A minibinder for an archaeal SMODS-associated domain

This site asked a binder to cover a small hydrophobic patch on a helix while accommodating the polar groups around it: exposed backbone at the start of that helix, a strand open to hydrogen bonding, and charged side chains, most of them basic. The target was an archaeal SMODS-associated and fused to various effectors domain-containing protein, possibly just one domain of it. All structures and binding outcomes here were computed, and none was measured.

Target sequence: MAKIIVIEIGKSVVGAVIKHLGRPYAVVSYPREVHINEFKKIVKEAYQKINDALSSNEYSSEGNSSDSDNEVWLILSGPLALIFQLGQVVGEMDNVKILQYYNGEYHIVPSISKDELSK

Starting binder, 76 residues: MSKFDKLYAAVADPIAEIEDETDDNYEARKKSIKVIVEKGRERGLSKEEIKKFAHELFGLGENYDELDRLIDKLMQ

A script chose the mutations, applying each trial to the running best, initially the starting design. Mutated residues always belong to the binder.

In trial 1, p.Arg29Met came out about level in the prediction and was not kept. Arg29, on the binder's second helix, had formed a salt bridge with target Glu8 and hydrogen bonds with target Ser12 and Ser29. Methionine retained only the packing against target Pro31, suggesting that those polar contacts brought little net gain.

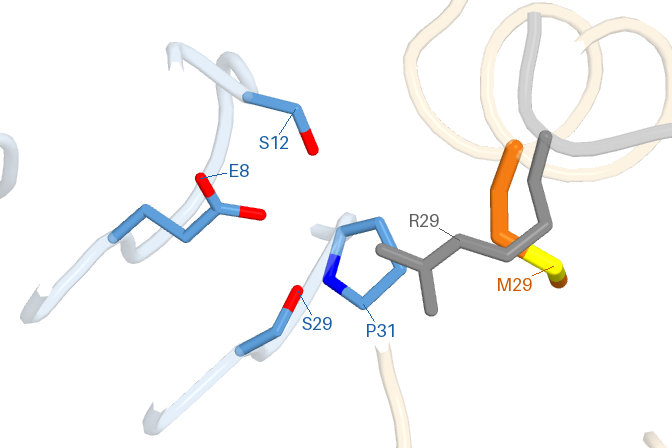
The p.Arg29Met site, with the old side chain gray, the new one orange, and target Glu8, Ser12, Ser29 and Pro31 blue. Here and below, any dashes link polar atoms that lie close in one sampled model; the description keeps to bonds found in a majority of the models.

Trial 2, p.Leu60Phe, left predicted binding essentially unchanged and was set aside. Leu60, in the loop after the third helix, had no consistent partner. Phenylalanine lay against target Glu45 and Lys49 and paired its backbone with target Val27, but the added contact brought no evident benefit.

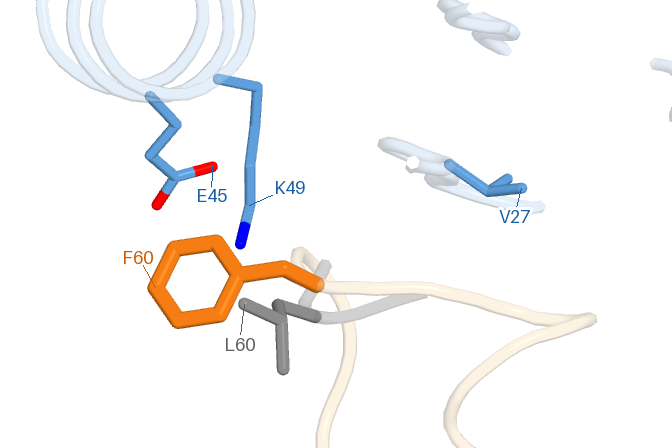
Mutation p.Leu60Phe beside target Val27, Glu45 and Lys49.

Trial 3, p.Leu60Asn, was predicted to strengthen binding and became the running best. Where leucine had been unengaged, asparagine hydrogen-bonded to the backbone of target Ser29 and rested against target Tyr30. A short amide probably suited this strand because it could satisfy an exposed backbone group.

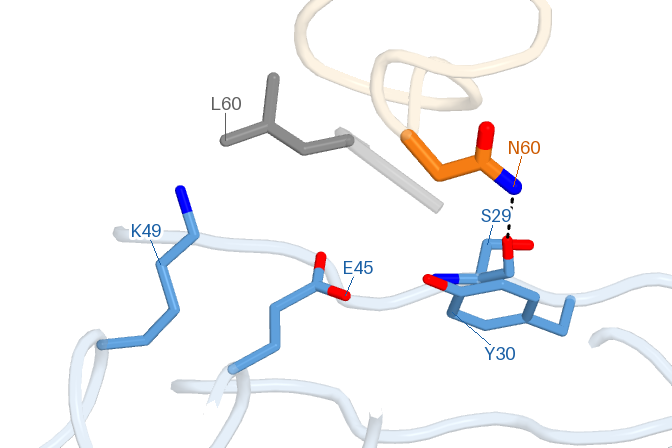
Mutation p.Leu60Asn with target Ser29, Tyr30, Glu45 and Lys49.

In trial 4, p.Glu56Asp/p.Phe58Met was computed to be about neutral and was not retained. On the third helix, position 56 traded a salt bridge with target Arg23 for a glancing contact with target Val27, while position 58 left target Val14 and only grazed target Ser29. The contacts do not explain why these losses cost so little.

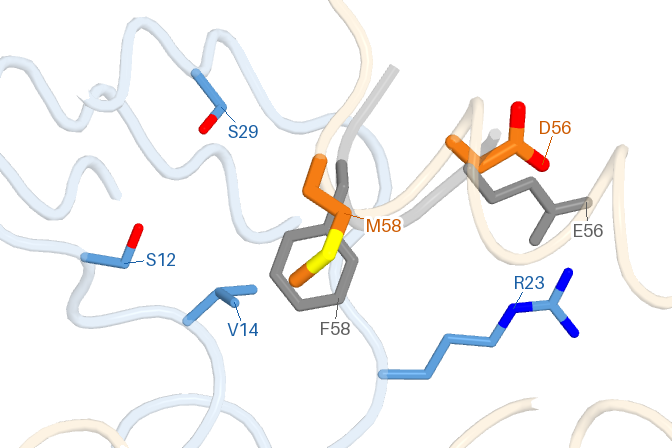
Mutations p.Glu56Asp/p.Phe58Met with target Ser12, Val14, Arg23 and Ser29.

Trial 5, p.Arg29His, came out behind in the prediction. Histidine still met target Pro31 but hydrogen-bonded to target Ser12 instead of Ser29, and binder Phe58 lost contact with target Val14. Since methionine had been tolerated, albeit before Asn60 arrived, length and flexibility may have mattered more here than charge.

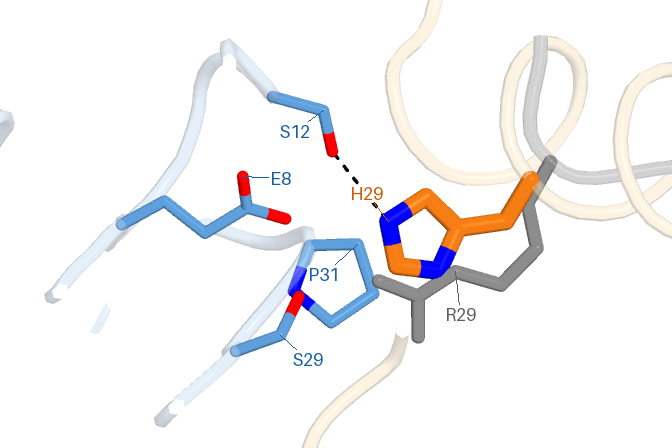
Target Glu8, Ser12, Ser29 and Pro31 around p.Arg29His.

With p.Glu62Phe in trial 6, the modelled interface deteriorated. This loop glutamate had formed salt bridges with target Arg32 and Lys41, whereas phenylalanine leaned on target Pro31. Nonpolar contact was apparently a poor substitute for charge pairing.

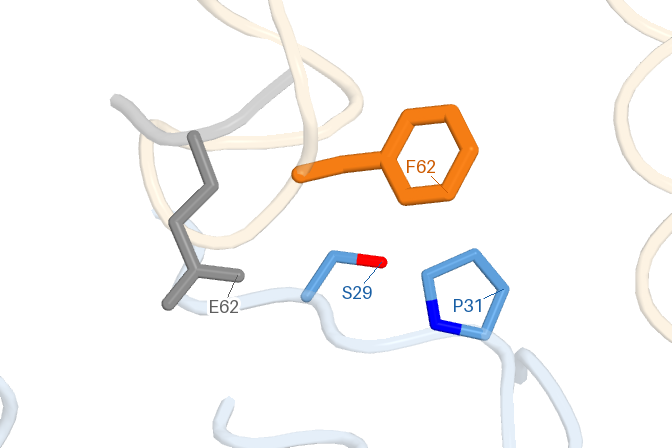
Mutation p.Glu62Phe near target Ser29 and Pro31, with the old binder superimposed on the new pose.

Trial 7, p.Glu62Lys, was predicted to weaken binding greatly. The same salt bridges disappeared, and a positive charge now sat near target Lys41. Added repulsion would explain why reversing the charge cost more than removing it.

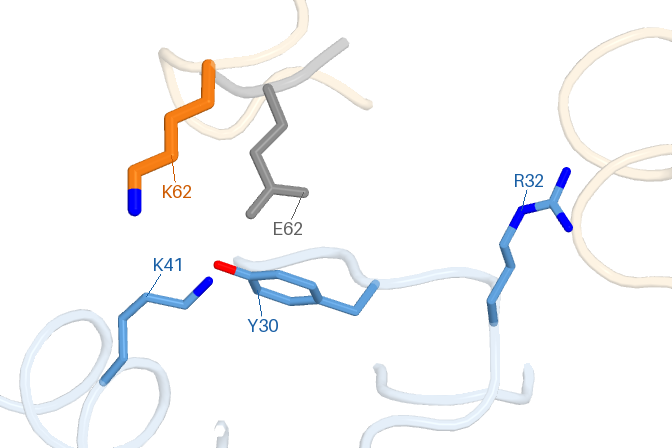
Mutation p.Glu62Lys with target Tyr30, Arg32 and Lys41.

In trial 8, p.Glu19Leu/p.Arg29Glu came out far behind in the prediction. Glu19, on the first helix, had hydrogen-bonded to the backbone of target Val14, Gly15 and Ala16, capping the start of that helix, while Arg29 had engaged target Ser29 and Pro31. The mutant could not be placed reliably, so its contacts are unknown. Leucine cannot supply such a cap, and Glu29 might have repelled target Glu8, but neither mutation was tested alone.

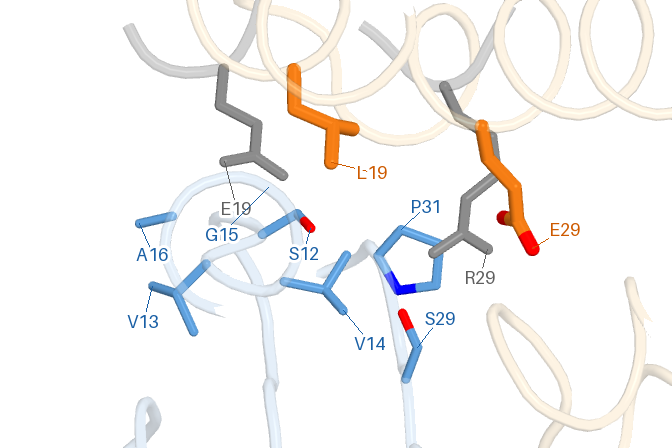
Mutations p.Glu19Leu/p.Arg29Glu with target Ser12 through Ala16, Ser29 and Pro31.

Trial 9, p.Leu57Arg, was computed to be strongly unfavorable. Leu57, on the third helix, had covered target Val14 and Ile18, and the arginine variant gave no trustworthy binding arrangement. The likely difficulty was burying a long, charged side chain against a hydrophobic patch.

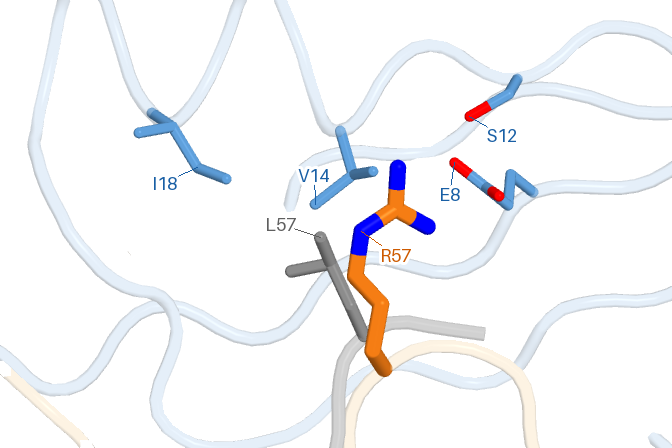
Target Glu8, Ser12, Val14 and Ile18 around p.Leu57Arg.

Trial 10, p.Ala12Lys/p.Ala16Val, was predicted to weaken binding. On the first helix, Ala12 had nestled against target Ile18 and Lys19, whereas lysine only brushed Ile18. Position 16 moved from target Gly15 onto that pair, and binder Tyr8, Ile15 and Glu19 lost contacts as others formed. The added bulk may have shifted the helix, though the two mutations' effects cannot be separated.

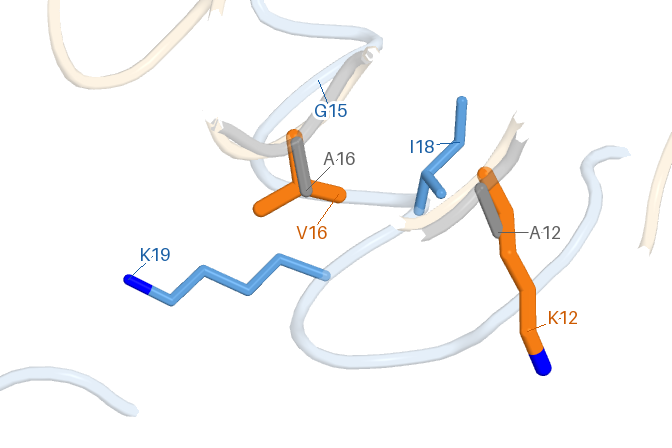
Mutations p.Ala12Lys/p.Ala16Val with target Gly15, Ile18 and Lys19, the old binder overlaid on the new pose.

The modelled interface deteriorated with p.Leu57Phe in trial 11. Like leucine, phenylalanine contacted target Val14 and Ile18, but binder Phe58 left Val14, and binder Asn60 exchanged its bond to target Ser29 for backbone pairing with target Val27. The larger ring seems to have displaced its neighbours.

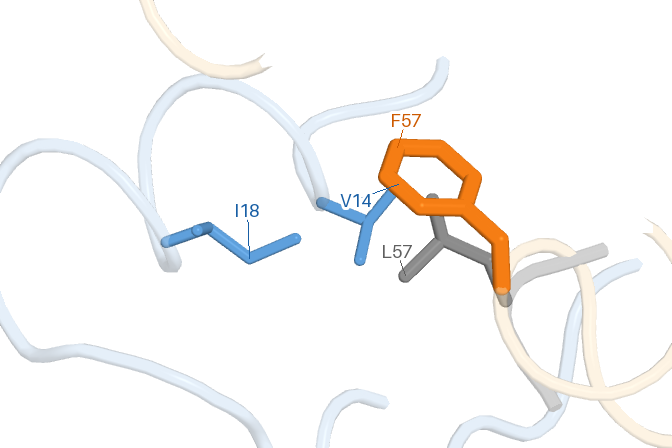
Mutation p.Leu57Phe beside target Val14 and Ile18.

In trial 12, p.Tyr8Leu was computed to be unfavorable. Both side chains reached from the first helix to target Ile18 and Arg23, and contacts were even gained elsewhere, so the pattern offers no clear explanation. Perhaps the broad aromatic ring fitted that surface better.

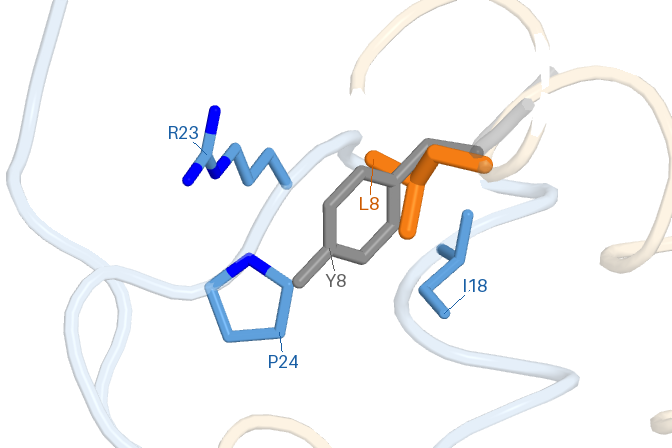
Mutation p.Tyr8Leu with target Ile18, Arg23 and Pro24.

Trial 13, p.Asn60Ile, fell behind the running best in the prediction. Isoleucine gave up the contacts with target Ser29 and Tyr30, instead pairing its backbone with target Val27 and touching target Val28, Glu45 and Lys49. This resembled Phe60 and supported the inference that asparagine's specific hydrogen bond was worth more than hydrophobic bulk.

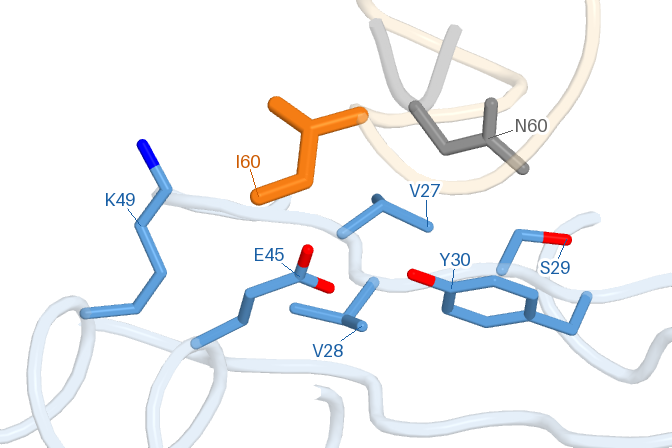
Mutation p.Asn60Ile with target Val27 through Tyr30, Glu45 and Lys49.

In trial 14, p.Phe4Leu made no appreciable difference to the prediction. Either residue, early in the first helix, merely skimmed target Arg23, consistent with a peripheral role. The running best still carried only p.Leu60Asn.

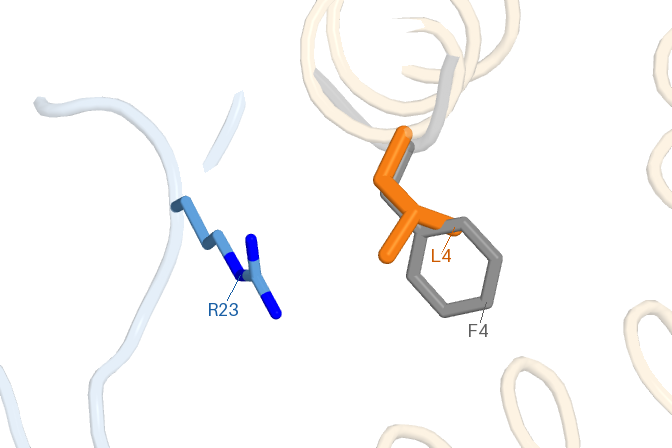
Mutation p.Phe4Leu beside target Arg23.

With p.Leu57Val in trial 15, the modelled interface improved, giving a new running best. Valine preserved leucine's contacts with target Val14 and Ile18, while binder Asn25 and Phe58 lost packing against target Gly10 and Val14, respectively. The contacts alone do not account for the gain, but alongside arginine and phenylalanine it suggested a preference for a compact hydrophobic residue.

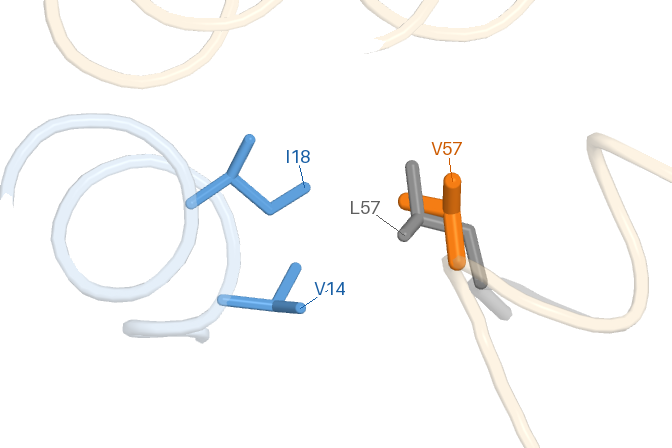
Target Val14 and Ile18 beside p.Leu57Val.

Trial 16, p.Val11Ile/p.Ala12Gly, came out ahead in the prediction and was kept. On the first helix, Val11 had made no persistent contact, whereas isoleucine just reached target Ile18. Glycine replaced alanine's packing with light contacts to target Gly15, Ile18 and Lys19. Binder Ala16 now met target Ala16 and binder Glu19 gained a hydrogen bond to target Ser12, although binder Asp13 lost its salt bridge with target Lys19. The helix may have settled closer, but neither mutation can be credited alone.

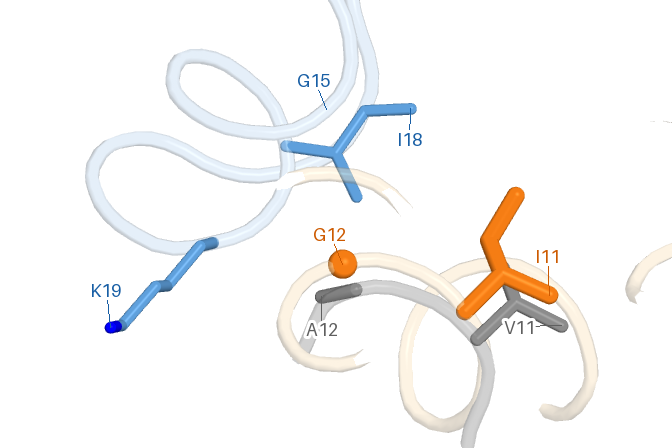
Mutations p.Val11Ile/p.Ala12Gly with target Gly15, Ile18 and Lys19.

The best design overall carried p.Val11Ile/p.Ala12Gly/p.Leu57Val/p.Leu60Asn. It came out far ahead of the start in the prediction, with a confidently modelled interface.

Final binder: MSKFDKLYAAIGDPIAEIEDETDDNYEARKKSIKVIVEKGRERGLSKEEIKKFAHEVFGNGENYDELDRLIDKLMQ

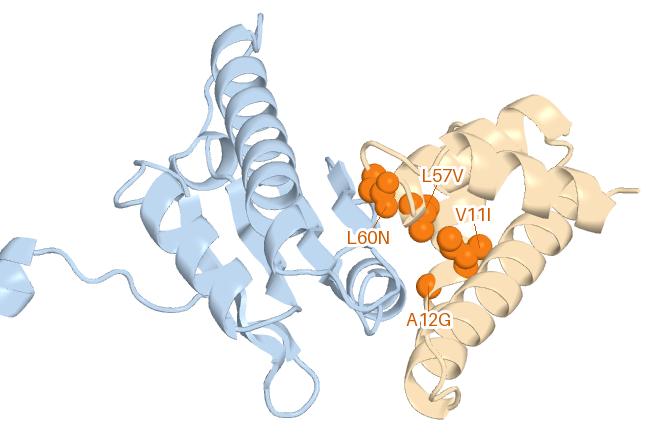
The whole final complex, with the target pale blue, the binder pale orange, and side chains that differ from the start as orange spheres.

Against this target, the predictions favored compact hydrophobic packing surrounded by well-placed polar groups. For the patch at target Val14 and Ile18, they preferred valine at binder position 57 and tyrosine over leucine at 8. They also favored small residues at binder positions 12 and 16, with Ile11 accompanying Gly12, though that evidence came from paired mutations. In the binder's loop, they favored asparagine at 60 for the backbone of target Ser29 and glutamate at 62 near target Lys41. Binder Glu19 capped the target helix in the models and appeared worth preserving, although it was never changed alone. Binder position 29 accepted long, flexible arginine or methionine, and positions 4, 56 and 58 tolerated the conservative changes tried. The predictions disfavored arginine or aromatic bulk at 57, hydrophobic residues at 60, histidine at 29, enlarging 12 and 16 together, and removing or especially reversing the charge at 62.